# Nanobody design against a Pseudomonas DUF2845 domain-containing protein

Target: MPFNALRVSVLLILSTIVWPAHAESLRCGSQLVNTDDHISEIYRKCGRPGSRANLGYIEVVDSYRRRSDVKVEEWVYGPWNGMYHYLTFRGDRLFKIESKRGQ

Starting nanobody (numbered sequentially, not by an antibody scheme): QVQLVESGGGLVQAGGSLRLSCAASGSTSSIRYMGWYRQAPGKERELVAAIEISSGTEYYADSVKGRFTISRDNAKNTVYLQMNSLKPEDTAVYYCAARLFGSSYDYWGQGTQVTVSS

Backbone model:
Amino acid sequence: MPFNALRVSVLLILSTIVWPAHAESLRCGSQLVNTDDHISEIYRKCGRPGSRANLGYIEVVDSYRRRSDVKVEEWVYGPWNGMYHYLTFRGDRLFKIESKRGQ
Amino acid sequence: QVQLVESGGGLVQAGGSLRLSCAASGSTSSIRYMGWYRQAPGKERELVAAIEISSGTEYYADSVKGRFTISRDNAKNTVYLQMNSLKPEDTAVYYCAARLFGSSYDYWGQGTQVTVSS
């Protein structure tokens, strides 16, 4: 039976070429939150943040060229094991997670 | 820690313009956001505008949208608030504020008075 070293190499190459993109995530104890999760789910899973800030509104333009204002908030969690986690909400949805080690 | 120094306040007639400046010094490489808050006599301090330093994204209160513009000098640790079409309701002490990485503390300037006469 012919063994093809190319089959093994092709499998290894294909397995390393493309990985699915993943939404940003934060672990809060045993629970996981992701970008686009509703703000109420973040509060339920992660609890009260150490800091909240109202950042005002940002204008967004949709594909139909409609303009709307979306409220922006920032929640800060931590320090957890020396890390601070900065969660940006646009409207009622988690838009961005940024983590930085504390000084 | 950072120190914030505001300038540019004053007296102006309604419909006029002013430009506020806020210079930051100290641990400025840690700044996430800089922004402007205001407080009128007998009222709570309220957000006016903020800018995220890394992205340049600008945020505004509804009451000032379309009239005020926040901006930053990339070569300096200075933010500006261009205030156009001023109204008497804009009369307040304007405070510069900063938020830093590695902390949840806000840093505040001493404030600059803006007075808009009718």

All structures and binding outcomes here are computer predictions, not measurements.

## Candidate 1

The starting binder has no reliable pose, so CDR2's Glu58 and Tyr59 and CDR3's Gly102 have no assignable contacts. What does E58V+Y59W+G102I do?

Result: The swaps are predicted to destabilize the complex. The pose remains uncertain, and no single swap can be blamed.

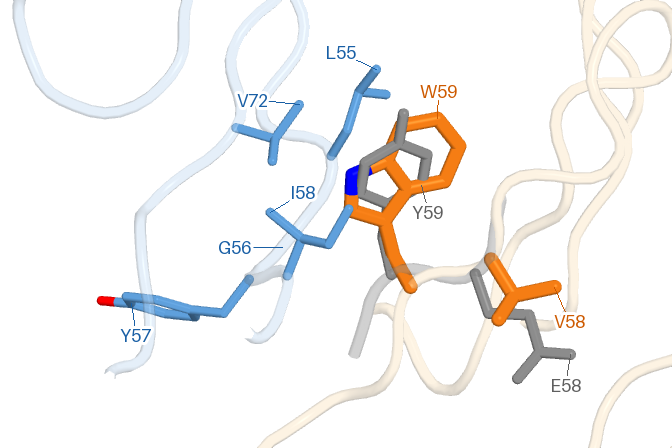
Y59W and E58V with target Leu55, Tyr57 and Ile58; old side chains are gray, new ones orange and target residues blue. Here and below, any dashes link polar atoms that lie close in one sampled model; only those that persist from model to model count as bonds in the text.

## Candidate 2

Binder Arg32 (CDR1), Glu52 (CDR2) and Arg99 (CDR3) likewise lack defined partners. How does R32K+E52D+R99K, which preserves each charge, compare with the start?

Result: A less stable complex is predicted. Side-chain reach may matter, but there is no dependable pose to check.

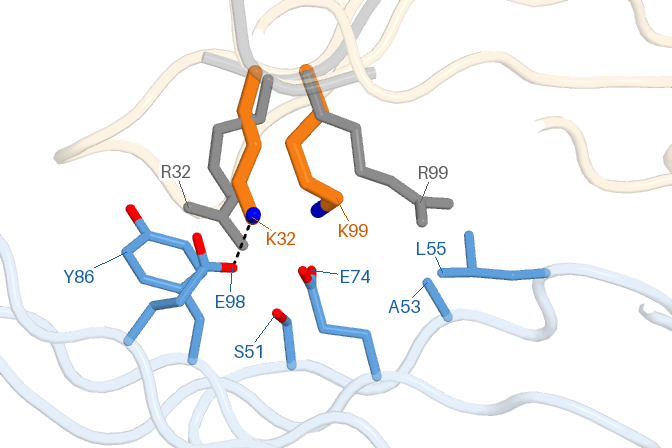
R32K and R99K with target Glu74, Tyr86 and Glu98.

## Candidate 3

Binder Tyr33 (CDR1), Phe101 and Ser103 (CDR3) have no established contacts. What follows from Y33P+F101W+S103Y?

Result: Together they are predicted to destabilize the complex. With the binder's placement unresolved, the cause stays open.

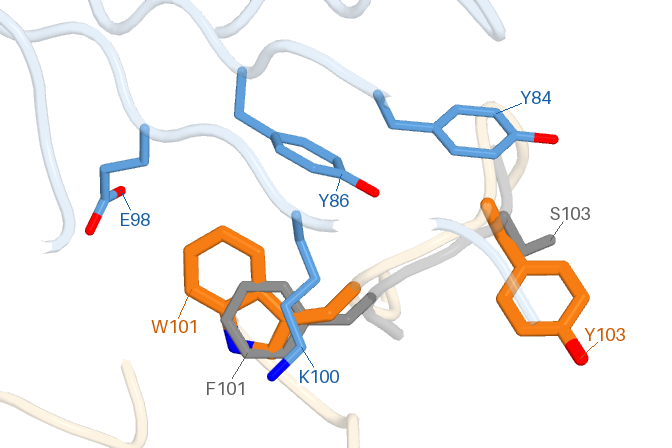
F101W and S103Y with target Tyr84, Tyr86 and Lys100.

## Candidate 4

E52Y trades the binder's acidic Glu52, still without known partners, for an aromatic residue. How does it fare?

Result: Predicted stability falls, and again no clear pose emerges. The lost charge or the added bulk could be responsible.

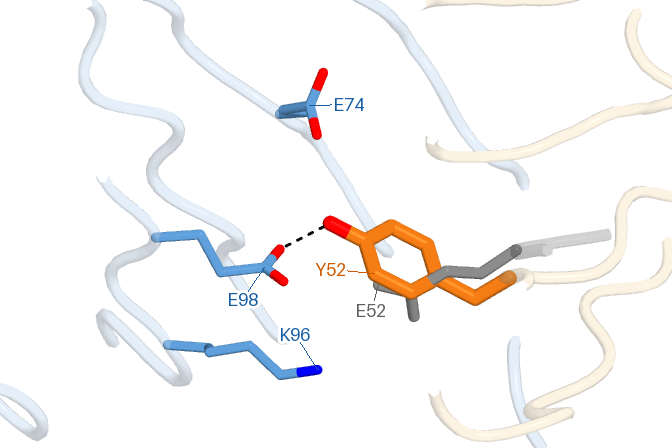
E52Y with target Glu74, Lys96 and Glu98.

## Candidate 5

Binder Leu100, in CDR3, has no assignable contacts. What happens when L100P constrains its backbone?

Result: Predicted stability is essentially unchanged. Pro100 only grazes target Tyr86, apparently too little to matter. The start remains the running best.

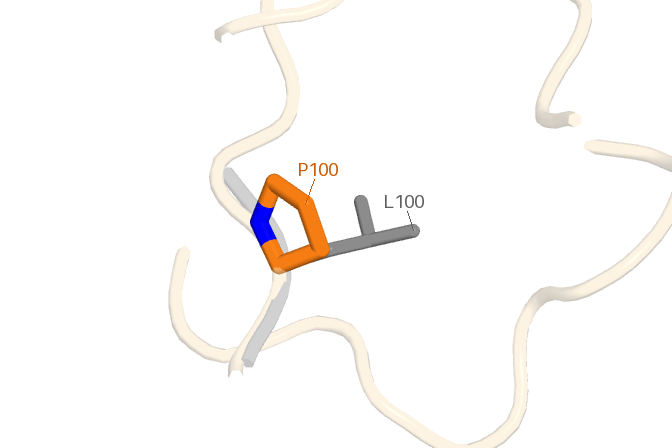
L100P, with no target residue close enough to draw.

## Candidate 6

Binder Asp106, late in CDR3, also has no defined partner. What is the effect of D106L, which makes this position hydrophobic?

Result: The swap is predicted to stabilize the complex greatly, giving a new running best with a defined pose. Leu106 makes no lasting contact with the target, so direct contacts do not explain the gain. Replacing the aspartate may favor a CDR3 shape that docks more readily.

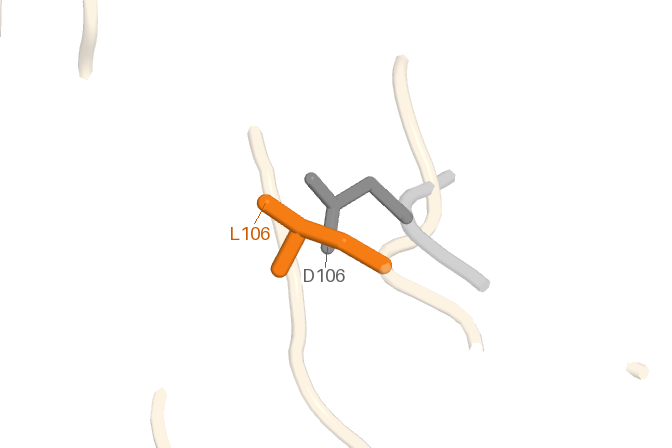
D106L, with no target residue close enough to draw.

## Candidate 7

In the running best, binder Arg99 forms a salt bridge with target Glu74, hydrogen-bonds to Ser51 and packs against Glu74 and Tyr86. What does R99G do?

Result: The prediction is a sharply destabilized complex, with no reliable pose. Glycine offers neither charge nor reach, so the swap probably removes an anchor, and it may also loosen the loop.

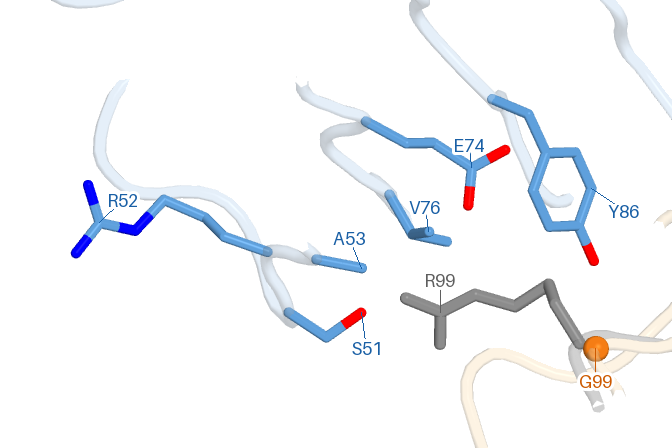
R99G with target Ser51, Glu74 and Tyr86.

## Candidate 8

Binder Tyr33 rests against target Leu55 and Glu74 and hydrogen-bonds to the latter. How does Y33E compare?

Result: It is predicted to destabilize the complex severely, and the pose becomes uncertain. Glutamate likely gives up the ring's packing while placing a negative charge beside target Glu74.

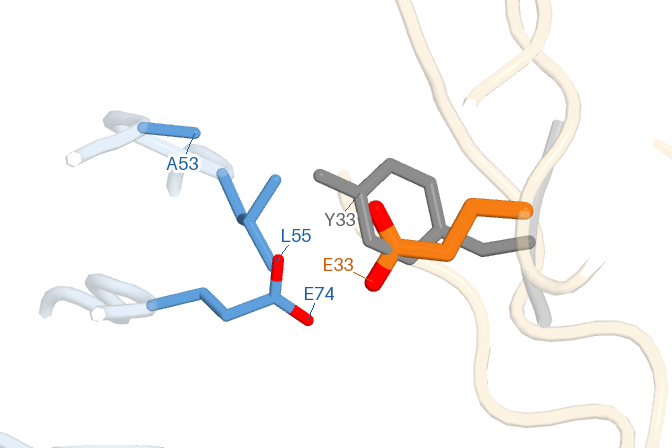
Y33E with target Ala53, Leu55 and Glu74.

## Candidate 9

Y33F removes only the hydroxyl of binder Tyr33, which packs on target Leu55 and Glu74 and hydrogen-bonds to Glu74. What follows?

Result: Strong stabilization is predicted, and the swap joins D106L in the running best. Phe33 loses the hydrogen bond but keeps both packing partners and adds target Ala53. Binder Arg32 also gains packing on target Glu74, and framework Leu47 on target Asn54. The ring seems to be what counts, and without the hydroxyl the surfaces may fit more closely.

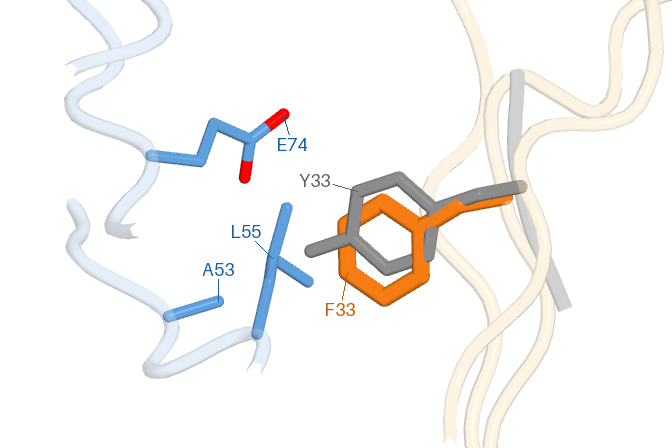
Y33F with target Ala53, Leu55 and Glu74.

## Candidate 10

Binder Glu58 only brushes target Ile58. The backbone of binder Ser103 hydrogen-bonds to target Tyr86, while binder Ser104 makes a backbone hydrogen bond to target Ser51 and packs on Tyr84. What does E58T+S103R+S104G do?

Result: The trio is predicted to stabilize the complex, and all three swaps carry forward. Thr58 lightly touches target Tyr57 and Ile58. Arg103 keeps the bond to Tyr86 and adds packing on target Gln103. Gly104 merely skims target Ser51, Val76 and Tyr84, and binder Phe33 loses its Ala53 contact. Arginine's reach or glycine's flexibility may outweigh the losses, but no swap is tested alone.

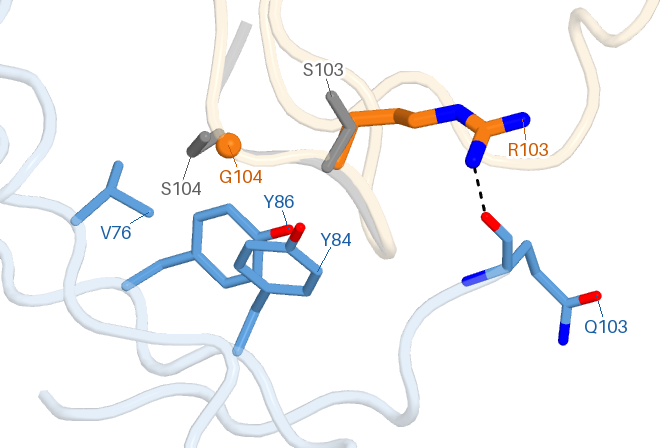
S103R and S104G with target Tyr84, Tyr86 and Gln103.

## Candidate 11

Binder Phe101 lies against target Tyr86, Glu98 and Lys100. What happens when F101L replaces its ring with a branched chain?

Result: The complex is predicted to be about as stable as the running best, which is kept. Leu101 loses Glu98 but still packs on Tyr86 and Lys100, suggesting that an aromatic ring is not essential.

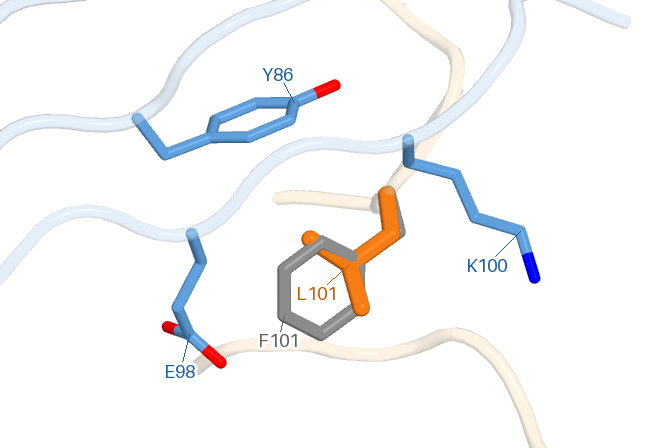
F101L with target Tyr86, Glu98 and Lys100.

## Candidate 12

Binder Gly102 hydrogen-bonds through its backbone to target Tyr86 and to the backbone of target Gln103. How does G102I fare?

Result: A large destabilization is predicted, and the binder loses its defined placement. A branched side chain probably crowds this close approach or prevents a backbone shape that glycine allows.

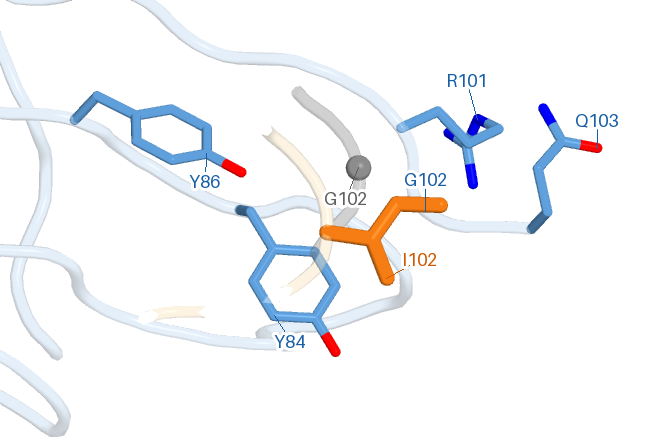
G102I with target Tyr84, Tyr86 and Gln103.

## Candidate 13

Binder Phe101 packs on target Tyr86, Glu98 and Lys100. Binder Gly102 makes backbone bonds to target Tyr86 and Gln103, and binder Gly104 skims target Ser51, Val76 and Tyr84. What about F101Y+G102R+G104P?

Result: This combination is predicted to destabilize the complex markedly, leaving no trustworthy pose. Losing Gly102 is a plausible cause, given candidate 12, though the rigid proline or the added hydroxyl could contribute.

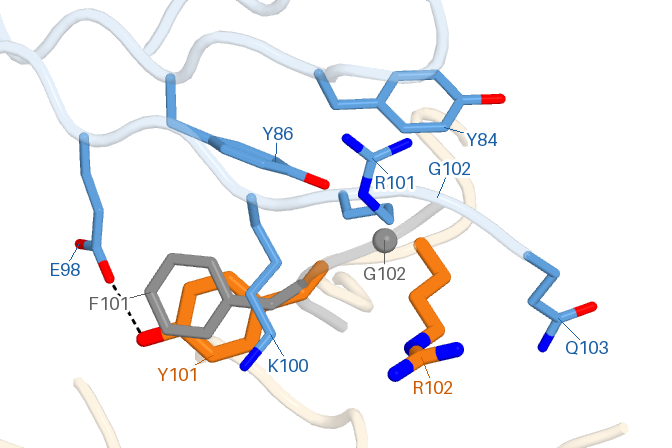
G102R and F101Y with target Tyr86, Lys100 and Gln103.

## Candidate 14

Binder Arg32 forms salt bridges with target Glu74 and Glu98, packs on Glu74 and Tyr86, hydrogen-bonds to Thr88 and sits near the like-charged Lys96. What does R32K change?

Result: Predicted stability holds about level, and the running best keeps arginine. Lys32 retains both salt bridges and the Tyr86 packing, but not the other contacts. Positive charge appears to be the main requirement.

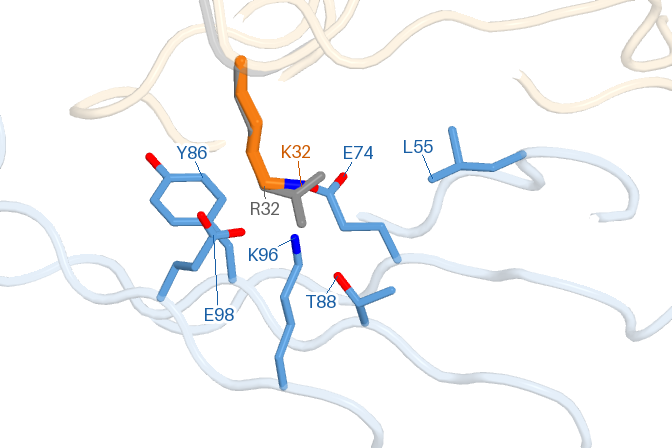
R32K with target Glu74, Tyr86, Thr88 and Glu98.

## Candidate 15

F101M puts a flexible side chain where binder Phe101 meets target Tyr86, Glu98 and Lys100. How does it compare?

Result: It is predicted neither to stabilize nor to destabilize the complex appreciably, so Phe101 stays. Met101 keeps all three contacts, and binder Phe33 regains target Ala53. As with leucine, a sizable nonpolar group seems sufficient.

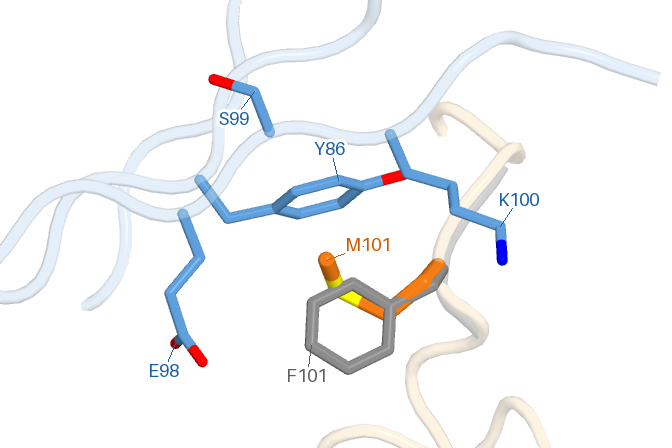
F101M with target Tyr86, Glu98 and Lys100.

## Candidate 16

Binder Leu100 hydrogen-bonds to target Tyr86 through its backbone. What does the bulkier L100W do?

Result: No real shift in stability is predicted, and the swap is not kept. Trp100 preserves the bond, and binder Phe33 again picks up target Ala53. The side chain at 100 probably contributes little, since the contact belongs to the backbone.

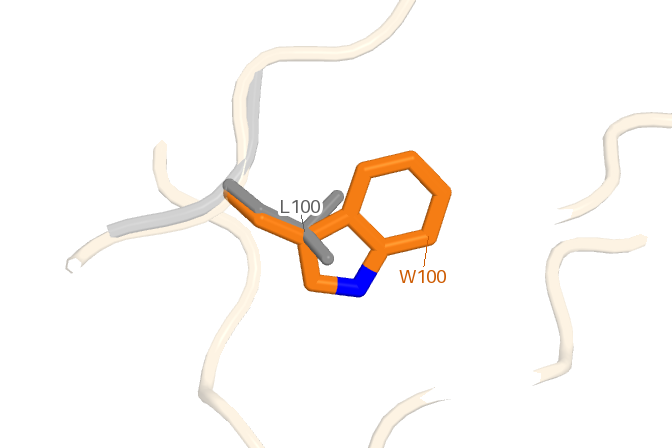
L100W, with no target residue close enough to draw.

## The overall best

Candidate 10 is the best design, carrying Y33F+E58T+S103R+S104G+D106L. It is predicted to form a far more stable complex than the start, with a confidently modelled interface.

Final sequence: QVQLVESGGGLVQAGGSLRLSCAASGSTSSIRFMGWYRQAPGKERELVAAIEISSGTTYYADSVKGRFTISRDNAKNTVYLQMNSLKPEDTAVYYCAARLFGRGYLYWGQGTQVTVSS

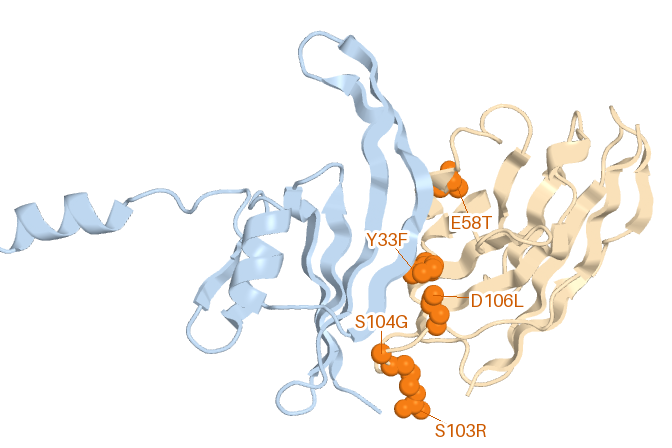
The final complex, with the target pale blue, the binder pale orange and side chains that differ from the start as orange spheres.

## What this target wants

The predictions favor positive charge facing target Glu74 and Glu98: arginine at binder position 99, and arginine or lysine at 32. At binder position 33, against target Leu55 and Glu74, they favor phenylalanine over tyrosine.

CDR3 engages target Tyr86 largely through the backbone of positions 100, 102 and 103. The predictions favor glycine at 102, accept phenylalanine, leucine or methionine at 101, and tolerate varied side chains at 100. Leucine is strongly preferred to aspartate at 106, apparently indirectly. Binder Thr58, Arg103 and Gly104 are supported only as a group.

Binder Glu52 pairs with target Lys96 in the final model. Binder Tyr37, Leu47, Tyr59, Tyr60 and Asp62 line the target strand from Asn54 to Ile58, and binder Lys65 pairs with target Asp69, though none of these six is varied alone.

Above all, the predictions argue against an acid at binder position 33, stripping the side chain from 99, or adding bulk at 102.